The target was a helix-turn-helix transcriptional regulator from Eubacteriales, possibly a single domain of it: MQYIETHYGEPVSLEVLSRSANISKSECLRCFKAALQTTPYQYLTGYRLSKAAALLENTDLPITQVADRVGFSQLSHFGKQFKEKTGITPSQYRKKSCGSCF

The starting nanobody, numbered sequentially along its chain, was: QVQLVESGGGSVQAGGSLRLSCAASGYTSGIKAMGWFRQAPGKEREGVAALNRENGNTYYADSVKGRFTVSLDNAKNTVYLQMNSLKPEDTALYYCAALVLPRGPSGAPYLSVYWGQGTQVTVSA

The predicted pose of the binder on its target:
Amino acid sequence: MQYIETHYGEPVSLEVLSRSANISKSECLRCFKAALQTTPYQYLTGYRLSKAAALLENTDLPITQVADRVGFSQLSHFGKQFKEKTGITPSQYRKKSCGSCF
Amino acid sequence: QVQLVESGGGSVQAGGSLRLSCAASGYTSGIKAMGWFRQAPGKEREGVAALNRENGNTYYADSVKGRFTVSLDNAKNTVYLQMNSLKPEDTALYYCAALVLPRGPSGAPYLSVYWGQGTQVTVSA
Repeated sequence: MQYIETHYGEPVSLEVLSRSANISKSECLRCFKAALQTTPYQYLTGYRLSKAAALLENTDLPITQVADRVGFSQLSHFGKQFKEKTGITPSQYRKKSCGSCF
Repeated sequence: QVQLVESGGGSVQAGGSLRLSCAASGYTSGIKAMGWFRQAPGKEREGVAALNRENGNTYYADSVKGRFTVSLDNAKNTVYLQMNSLKPEDTALYYCAALVLPRGPSGAPYLSVYWGQGTQVTVSA
């Protein structure tokens, strides 16, 4: 079953996955949302931001490349979402995480 | 690429019990939640139960609460559905599903749901 050929620059939508499983999008979202206590899309976003934090701590990748590697197509969206999750910008996070580093 | 294999379906009289199993293989480390869905003839597929693999949180449809129990054996990557006090209206094709975060071509995580082929449960009056 193929969902990976869906939309570039967008997370895989549950609409596509529901179509392949002959189940309505709303029912699929409702069941997994209940178990996750958040929407599957918000869950994916949180996971990507956690991976971004690890890249900021462990690499010298430019902020734009960090965003791209974890799946954000727009840097402004990445910065906003990262700040909402962590309380600070990606640049601030890198500086704080490497406070004694050169 | 997660593969899901259901087993345990069959025919049973009302009031009986069955246990469904769904063994996951392939990229199982990416599985975040597993669930059971069912589709009766002439009806839309509905969610029955789901389990969050990370914290054990569960969901049950109102129609099965108190009768069905979902559980997970992490060592075997297998989710179970214990179905007790079965009723004729539980007759359906039961599907296992897994919510997964696979890596895309560039290494970025993506959201995917993988489905099994289904196992038939028939409850006679």

All structures and outcomes here were predicted by computation and judged at the interface, not measured.

Trial 1 made the binder replacements Ala33Val + Tyr59Arg. Ala33 in CDR1 rested against target Phe32, while Tyr59 in CDR2 hydrogen-bonded to target Arg30 and lay along Cys31 and Ala34. The variant ranked far lower than the starting design and could not be placed reliably. Arginine may have been repelled by Arg30, or valine may have crowded Phe32.

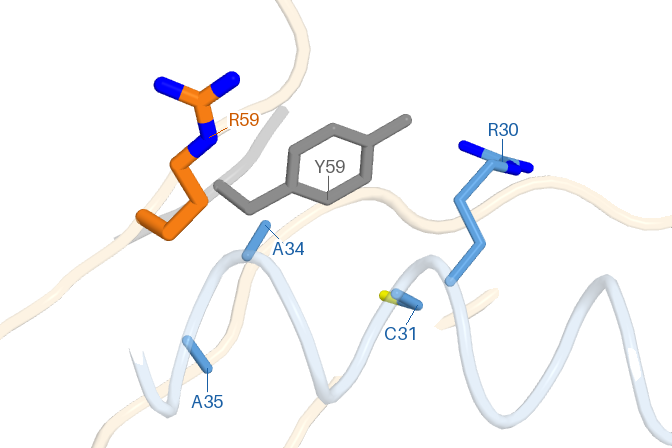
Tyr59Arg near target Arg30, Cys31, Ala34 and Ala35, with the old side chain gray, the new one orange and the target's residues blue. Dashes in these pictures mark polar contacts in a single prediction; some don't hold up in repeat predictions, and the text doesn't count them.

Trial 2 combined Asn52Met + Tyr110Glu + Ser112Val. Asn52 in CDR2 hydrogen-bonded to the backbone of target Ala35, and in CDR3, Tyr110 touched target Val12 and Ser112 touched Tyr3. The design ranked lower. Met52 reached target Leu36 and Tyr43, but Glu110 only grazed Leu44 and Arg48, and Val112 only Leu17. The binder moved, losing hydrogen bonds from its Glu54 to target Tyr43 and its Asn57 to Ala34, which methionine's packing apparently did not offset.

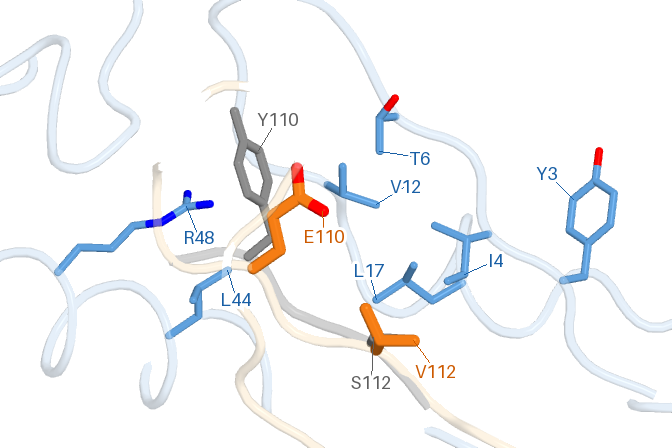
Tyr110Glu + Ser112Val with target Tyr3, Val12, Leu17, Leu44 and Arg48.

Trial 3 introduced Glu54Phe + Leu99Val + Ser112Tyr. Glu54 in CDR2 hydrogen-bonded to target Tyr43, Leu99 in CDR3 nestled against target Phe32 and Leu36, and Ser112 touched Tyr3. This set ranked far lower, with no dependable binding arrangement. Removing a hydrogen-bonding side chain while shortening a hydrophobic one could both have been costly.

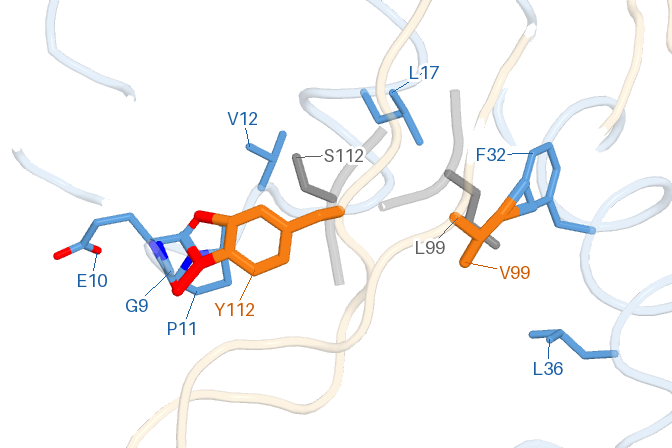
Ser112Tyr + Leu99Val with target Val12, Leu17, Phe32 and Leu36.

Trial 4 tested Gly35Asn + Ala97Leu + Leu101Lys. Gly35 in CDR1 and Ala97 in CDR3 each brushed target Phe32, and Leu101 in CDR3 lay against target Tyr43 and Tyr47. The result ranked far lower, and the predicted complex was uncertain. Added bulk near Phe32 and a charge at an aromatic patch were both plausible causes.

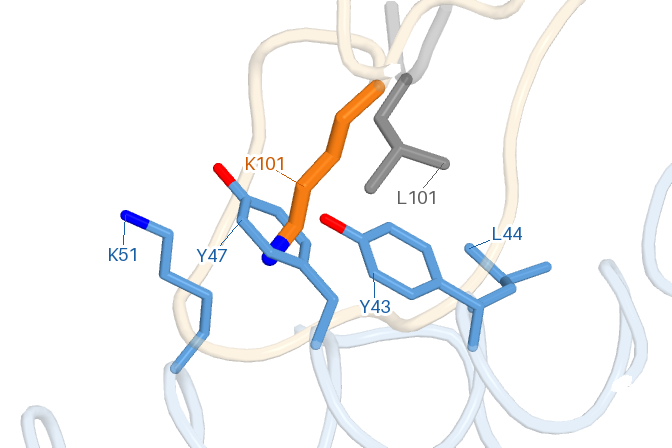
Leu101Lys, overlaid on the earlier design's pose, with target Tyr43, Leu44, Tyr47 and Lys51.

Trial 5 paired Ser106Gln + Leu111Thr in CDR3. Ser106 had no consistent partner, whereas Leu111 leaned on target Pro40. The pair ranked far lower and gave no trustworthy placement. A shorter, more polar threonine may have covered Pro40 poorly, though it was not tested alone.

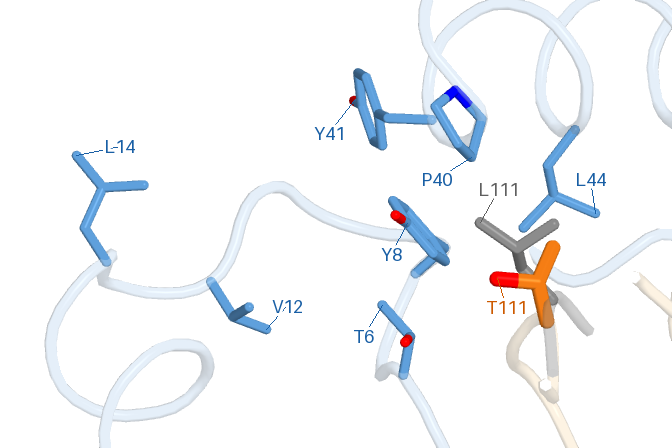
Leu111Thr with target Pro40, Tyr41 and Leu44.

Trial 6 made the single replacement Leu101Ile, at the residue touching target Tyr43 and Tyr47. It ranked higher and became the running best. The binder settled differently, and Ile101 kept both tyrosines while adding target Leu44. Since the two side chains are equal in size and similarly hydrophobic, the gain probably came from shape, with isoleucine branching closer to the backbone.

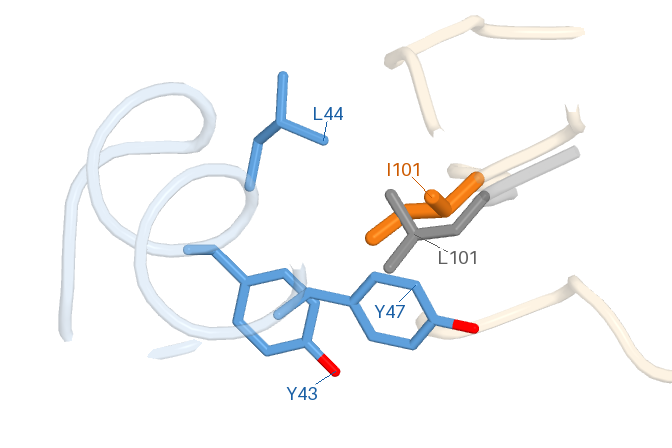
Leu101Ile with target Tyr43, Leu44 and Tyr47.

Trial 7 applied Ala97Leu alone, where alanine lightly touched target Phe32. The variant ranked lower than the running best. Leu97 found no lasting partner, and the displaced binder lost contacts from its framework Phe37 to target Phe32, its Val113 to Cys28 and its Asn57 to Ala34. The extra bulk seemed to disturb neighboring packing without contributing any.

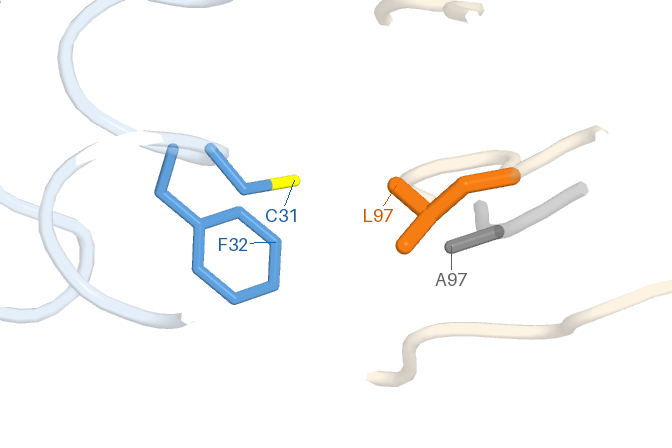
Ala97Leu with target Cys31 and Phe32.

Trial 8 joined Ala97Ile + Pro109Met. Ala97 sat at the edge of target Phe32, while Pro109 in CDR3 fitted against target Tyr47, Arg48 and Val70, its backbone hydrogen-bonded to Arg48. The design ranked far lower, without a credible docked structure. Position 97 was enlarged again, and losing proline's rigid ring may also have loosened a well-connected turn.

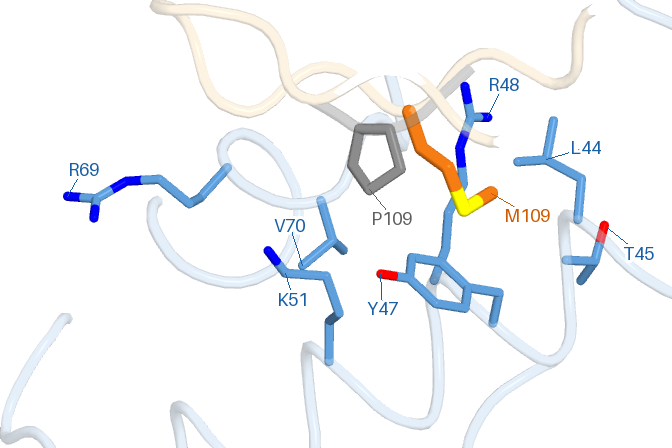
Pro109Met, overlaid on the earlier design's pose, with target Tyr47, Arg48, Lys51 and Val70.

Trial 9 was Lys32Met in CDR1, where lysine lay along target Tyr43 and Tyr47. It ranked lower. Met32 kept only Tyr43, and the binder repositioned. Its Tyr59 gained target Ala35 and its Leu111 gained packing and a backbone hydrogen bond with target Tyr8, while its Asn57 lost the bond to Ala34. These mixed changes did not explain the result clearly, though a polar tip may suit position 32 better.

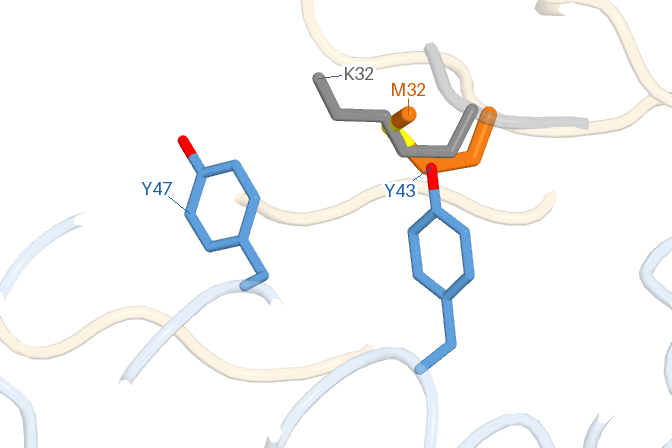
Lys32Met with target Tyr43 and Tyr47.

Trial 10 examined Gly35Asn alone, at the glycine skimming target Phe32. This ranked far lower. Asn35 touched Phe32 and hydrogen-bonded to the backbone of target Cys31, but the binder shifted, its Phe37 left Phe32, and its Asn57 lost the bonds to target Ala34 and Ala35. A side chain here probably acted as a wedge, costing more than its own contacts supplied.

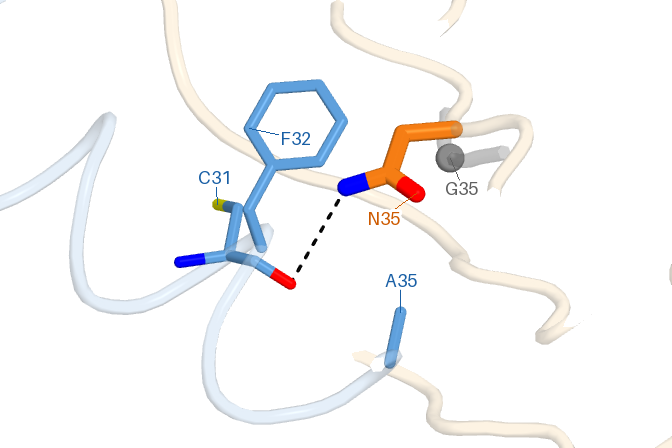
Gly35Asn with target Cys31, Phe32 and Ala35.

Trial 11 brought together Asn52Val + Arg103Glu. Asn52 bonded to the backbone of target Ala35, and Arg103 in CDR3 had no regular contact. The variant ranked higher and became the running best. Val52 met target Ala35 and Leu36, and Glu103 formed a salt bridge with target Lys51. As the binder adjusted, its Gly107 backbone also bonded to Lys51 and its Tyr59 reached Ala35, although its Asn57 lost Ala34 and its Leu99 lost Leu36. Compact hydrophobic packing and complementary charge could each have helped.

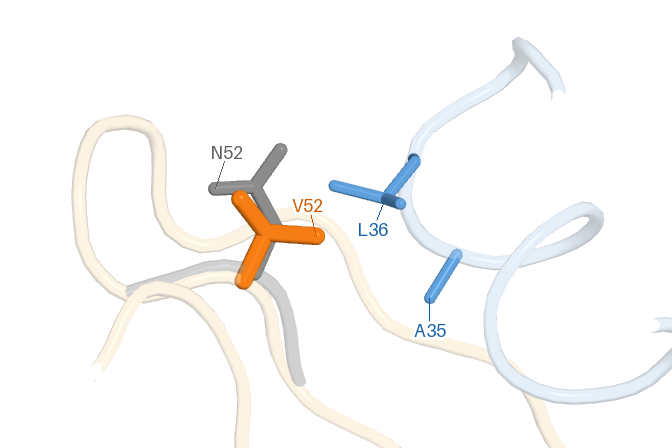
Asn52Val, with the old binder overlaid on the new pose, beside target Ala35 and Leu36.

Trial 12 tried Tyr59Asp + Leu111Val. Tyr59 hydrogen-bonded to target Arg30 and covered Cys31, Ala34 and Ala35, while Leu111 touched target Pro40. The combination ranked far lower, and its placement was unreliable. Aspartate could complement Arg30 in charge but lacked the ring's reach and surface, and valine may have been too short for Pro40.

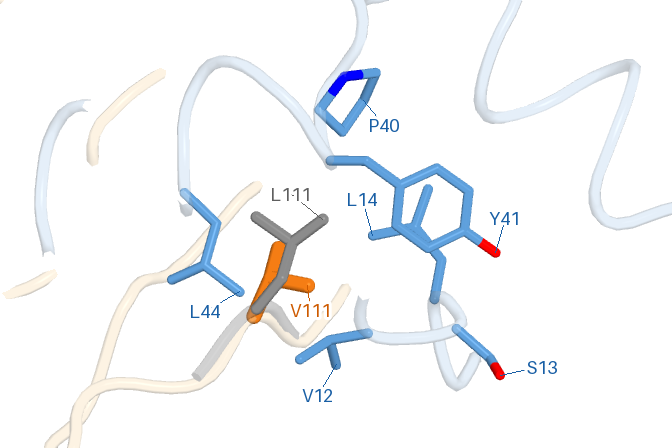
Leu111Val with target Pro40, Tyr41 and Leu44.

Trial 13 made Ile101Val, shortening the residue that spanned target Tyr43, Leu44 and Tyr47. The design ranked lower. The binder moved, and Val101 retained only Tyr47. Valine branches as isoleucine does, so this patch appeared to need the extra carbon's reach as well.

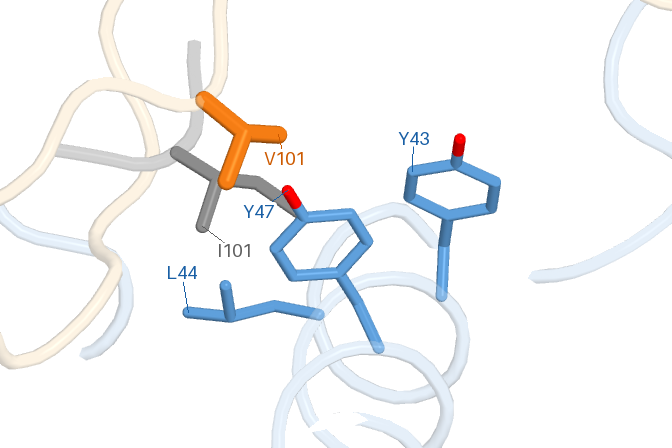
Ile101Val with target Tyr43, Leu44 and Tyr47.

Trial 14 comprised Glu54Leu + Leu111Ile + Ser112Asp. Glu54 bonded to target Tyr43, Leu111 rested on target Pro40, and Ser112 by then had no stable partner. The variant ranked far lower, with no convincing complex. Leucine could not supply the bond to Tyr43, and position 111 again received a side chain branched near the backbone, but neither cause was isolated.

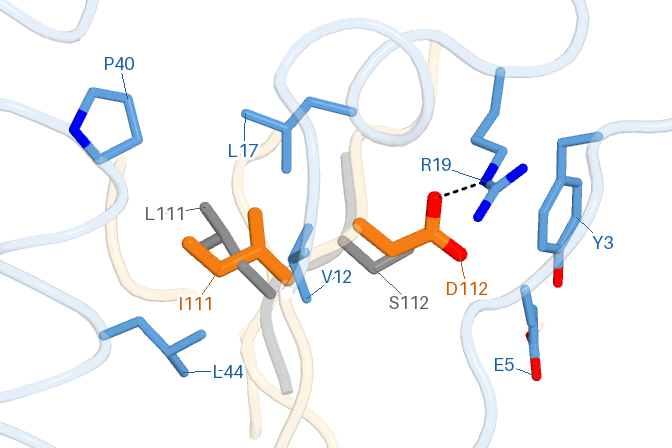
Leu111Ile + Ser112Asp with target Tyr3, Val12, Pro40 and Leu44.

Trial 15 coupled Ala33Tyr + Tyr114Leu. Ala33 touched target Phe32, and Tyr114 in CDR3 touched target Pro11. This pair ranked far lower. Tyr33 kept Phe32 and added target Ala35, while Leu114 made no persistent contact. Crowding near Phe32 or the missing ring at 114 may have contributed, but the contacts alone did not account for so large a drop.

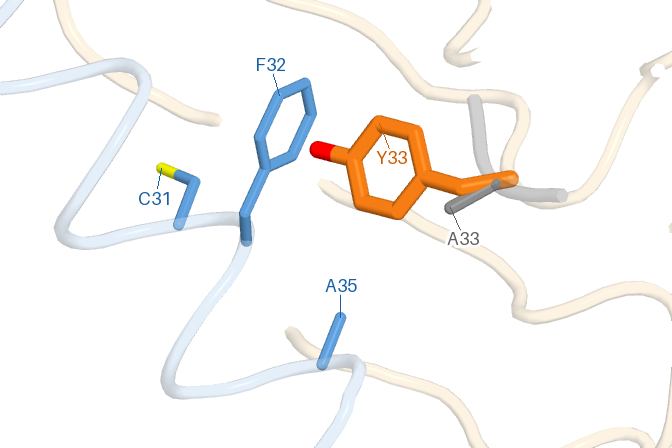
Ala33Tyr with target Cys31, Phe32 and Ala35.

Trial 16 introduced Lys32Gln + Pro102Glu + Gly104Asn. Lys32 lay against target Tyr43 and Tyr47, while CDR3 residues 102 and 104 had no consistent partners. The design ranked higher and became the running best. Gln32 gave up Tyr47 but both touched and hydrogen-bonded to Tyr43, a pairing unavailable to methionine. That bond was a plausible reason, although Glu102 and Asn104, still clear of the target, could have influenced the loop's shape.

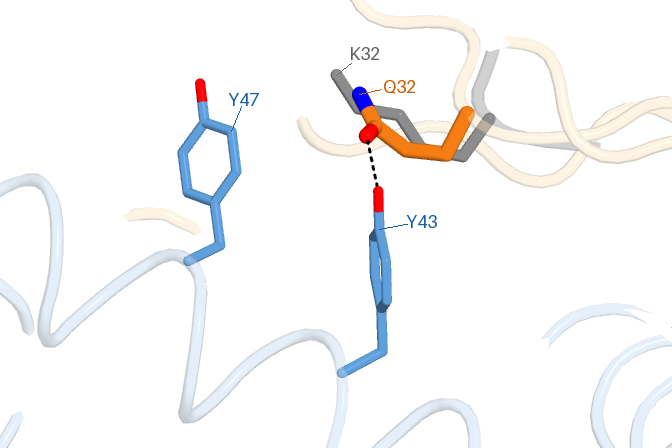
Lys32Gln with target Tyr43 and Tyr47.

Trial 17 combined Gly35Val + Val113Asn + Tyr114Lys. Gly35 grazed target Phe32, and in CDR3, Val113 touched target Cys28 and Tyr114 now touched His7. The result ranked far lower. Val35 pressed against Phe32, but Asn113 and Lys114 held no partners, and binder Tyr59 lost target Cys31. Filling position 35 and giving up nonpolar packing at the end of CDR3 were both likely liabilities.

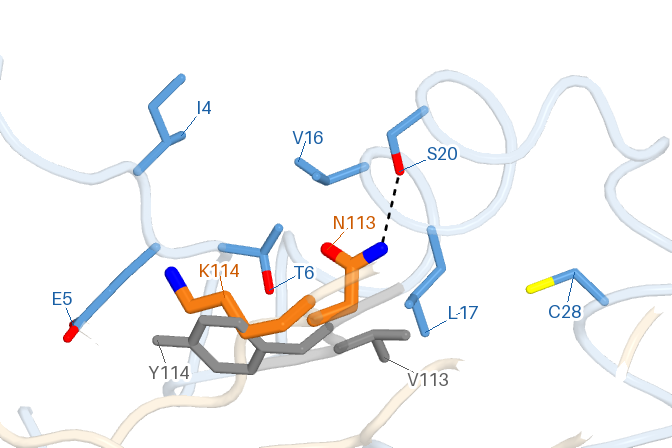
Val113Asn + Tyr114Lys with target Thr6, Leu17 and Cys28.

Trial 18 tested Thr58Val + Ala108Phe. Thr58 in CDR2 brushed target Ala35, and Ala108 in CDR3 made a backbone-to-backbone hydrogen bond with target Arg69. The variant ranked lower. Val58 had no steady partner, and Phe108 lay on target Val70 and Gly71 without the Arg69 bond, while binder Pro109 lost target Lys51. The large ring may have pulled this turn out of position.

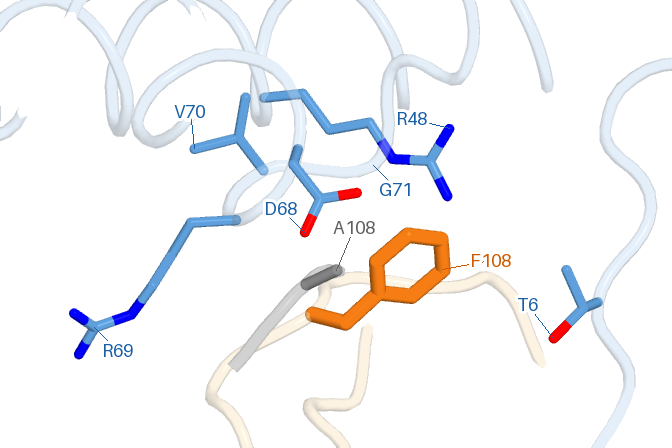
Ala108Phe with target Arg48, Arg69, Val70 and Gly71.

The best design overall came from trial 16 and carried Lys32Gln + Asn52Val + Leu101Ile + Pro102Glu + Arg103Glu + Gly104Asn. It ranked far higher than the start, with a confidently predicted interface, and its sequence was: QVQLVESGGGSVQAGGSLRLSCAASGYTSGIQAMGWFRQAPGKEREGVAALVRENGNTYYADSVKGRFTVSLDNAKNTVYLQMNSLKPEDTALYYCAALVIEENPSGAPYLSVYWGQGTQVTVSA

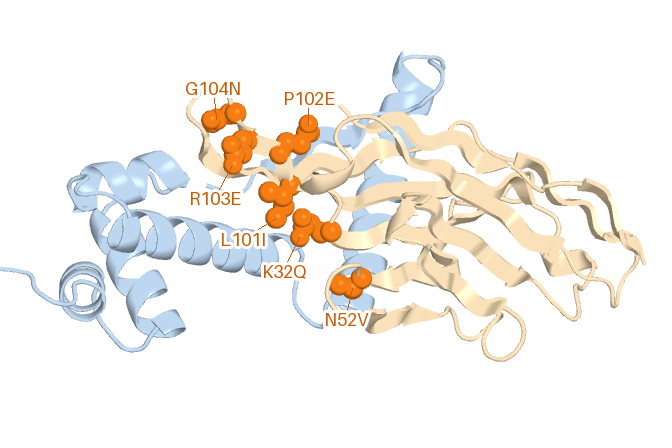
The final complex, with the target pale blue, the binder pale orange and side chains differing from the start as orange spheres.

The predictions favored a closely fitted hydrophobic residue at binder position 101, where isoleucine spanned target Tyr43, Leu44 and Tyr47 and outranked both leucine and valine. Tyr43 also took hydrogen bonds from binder Gln32 and Glu54. Valine at 52 against target Ala35 and Leu36, and glutamate at 103 opposite target Lys51, were favored as a pair. The best design also kept Tyr59 at target Arg30, Leu99 at Phe32 and Pro40, Leu111 at Pro40 and Leu44, Val113 at Cys28, Tyr114 at His7, and the Gly107, Ala108 and Pro109 turn against Lys51, Arg69 and Arg48. Where these were replaced, other replacements came too, so their individual importance remained uncertain.

Around target Phe32, the predictions favored small binder residues: glycine at 35, alanine at 97 and, less certainly, alanine at 33. They argued against bulk there, against methionine at 32 and against trading the hydrophobic CDR3 contacts for shorter or polar side chains, and a new contact was of little use when it displaced the surrounding interface.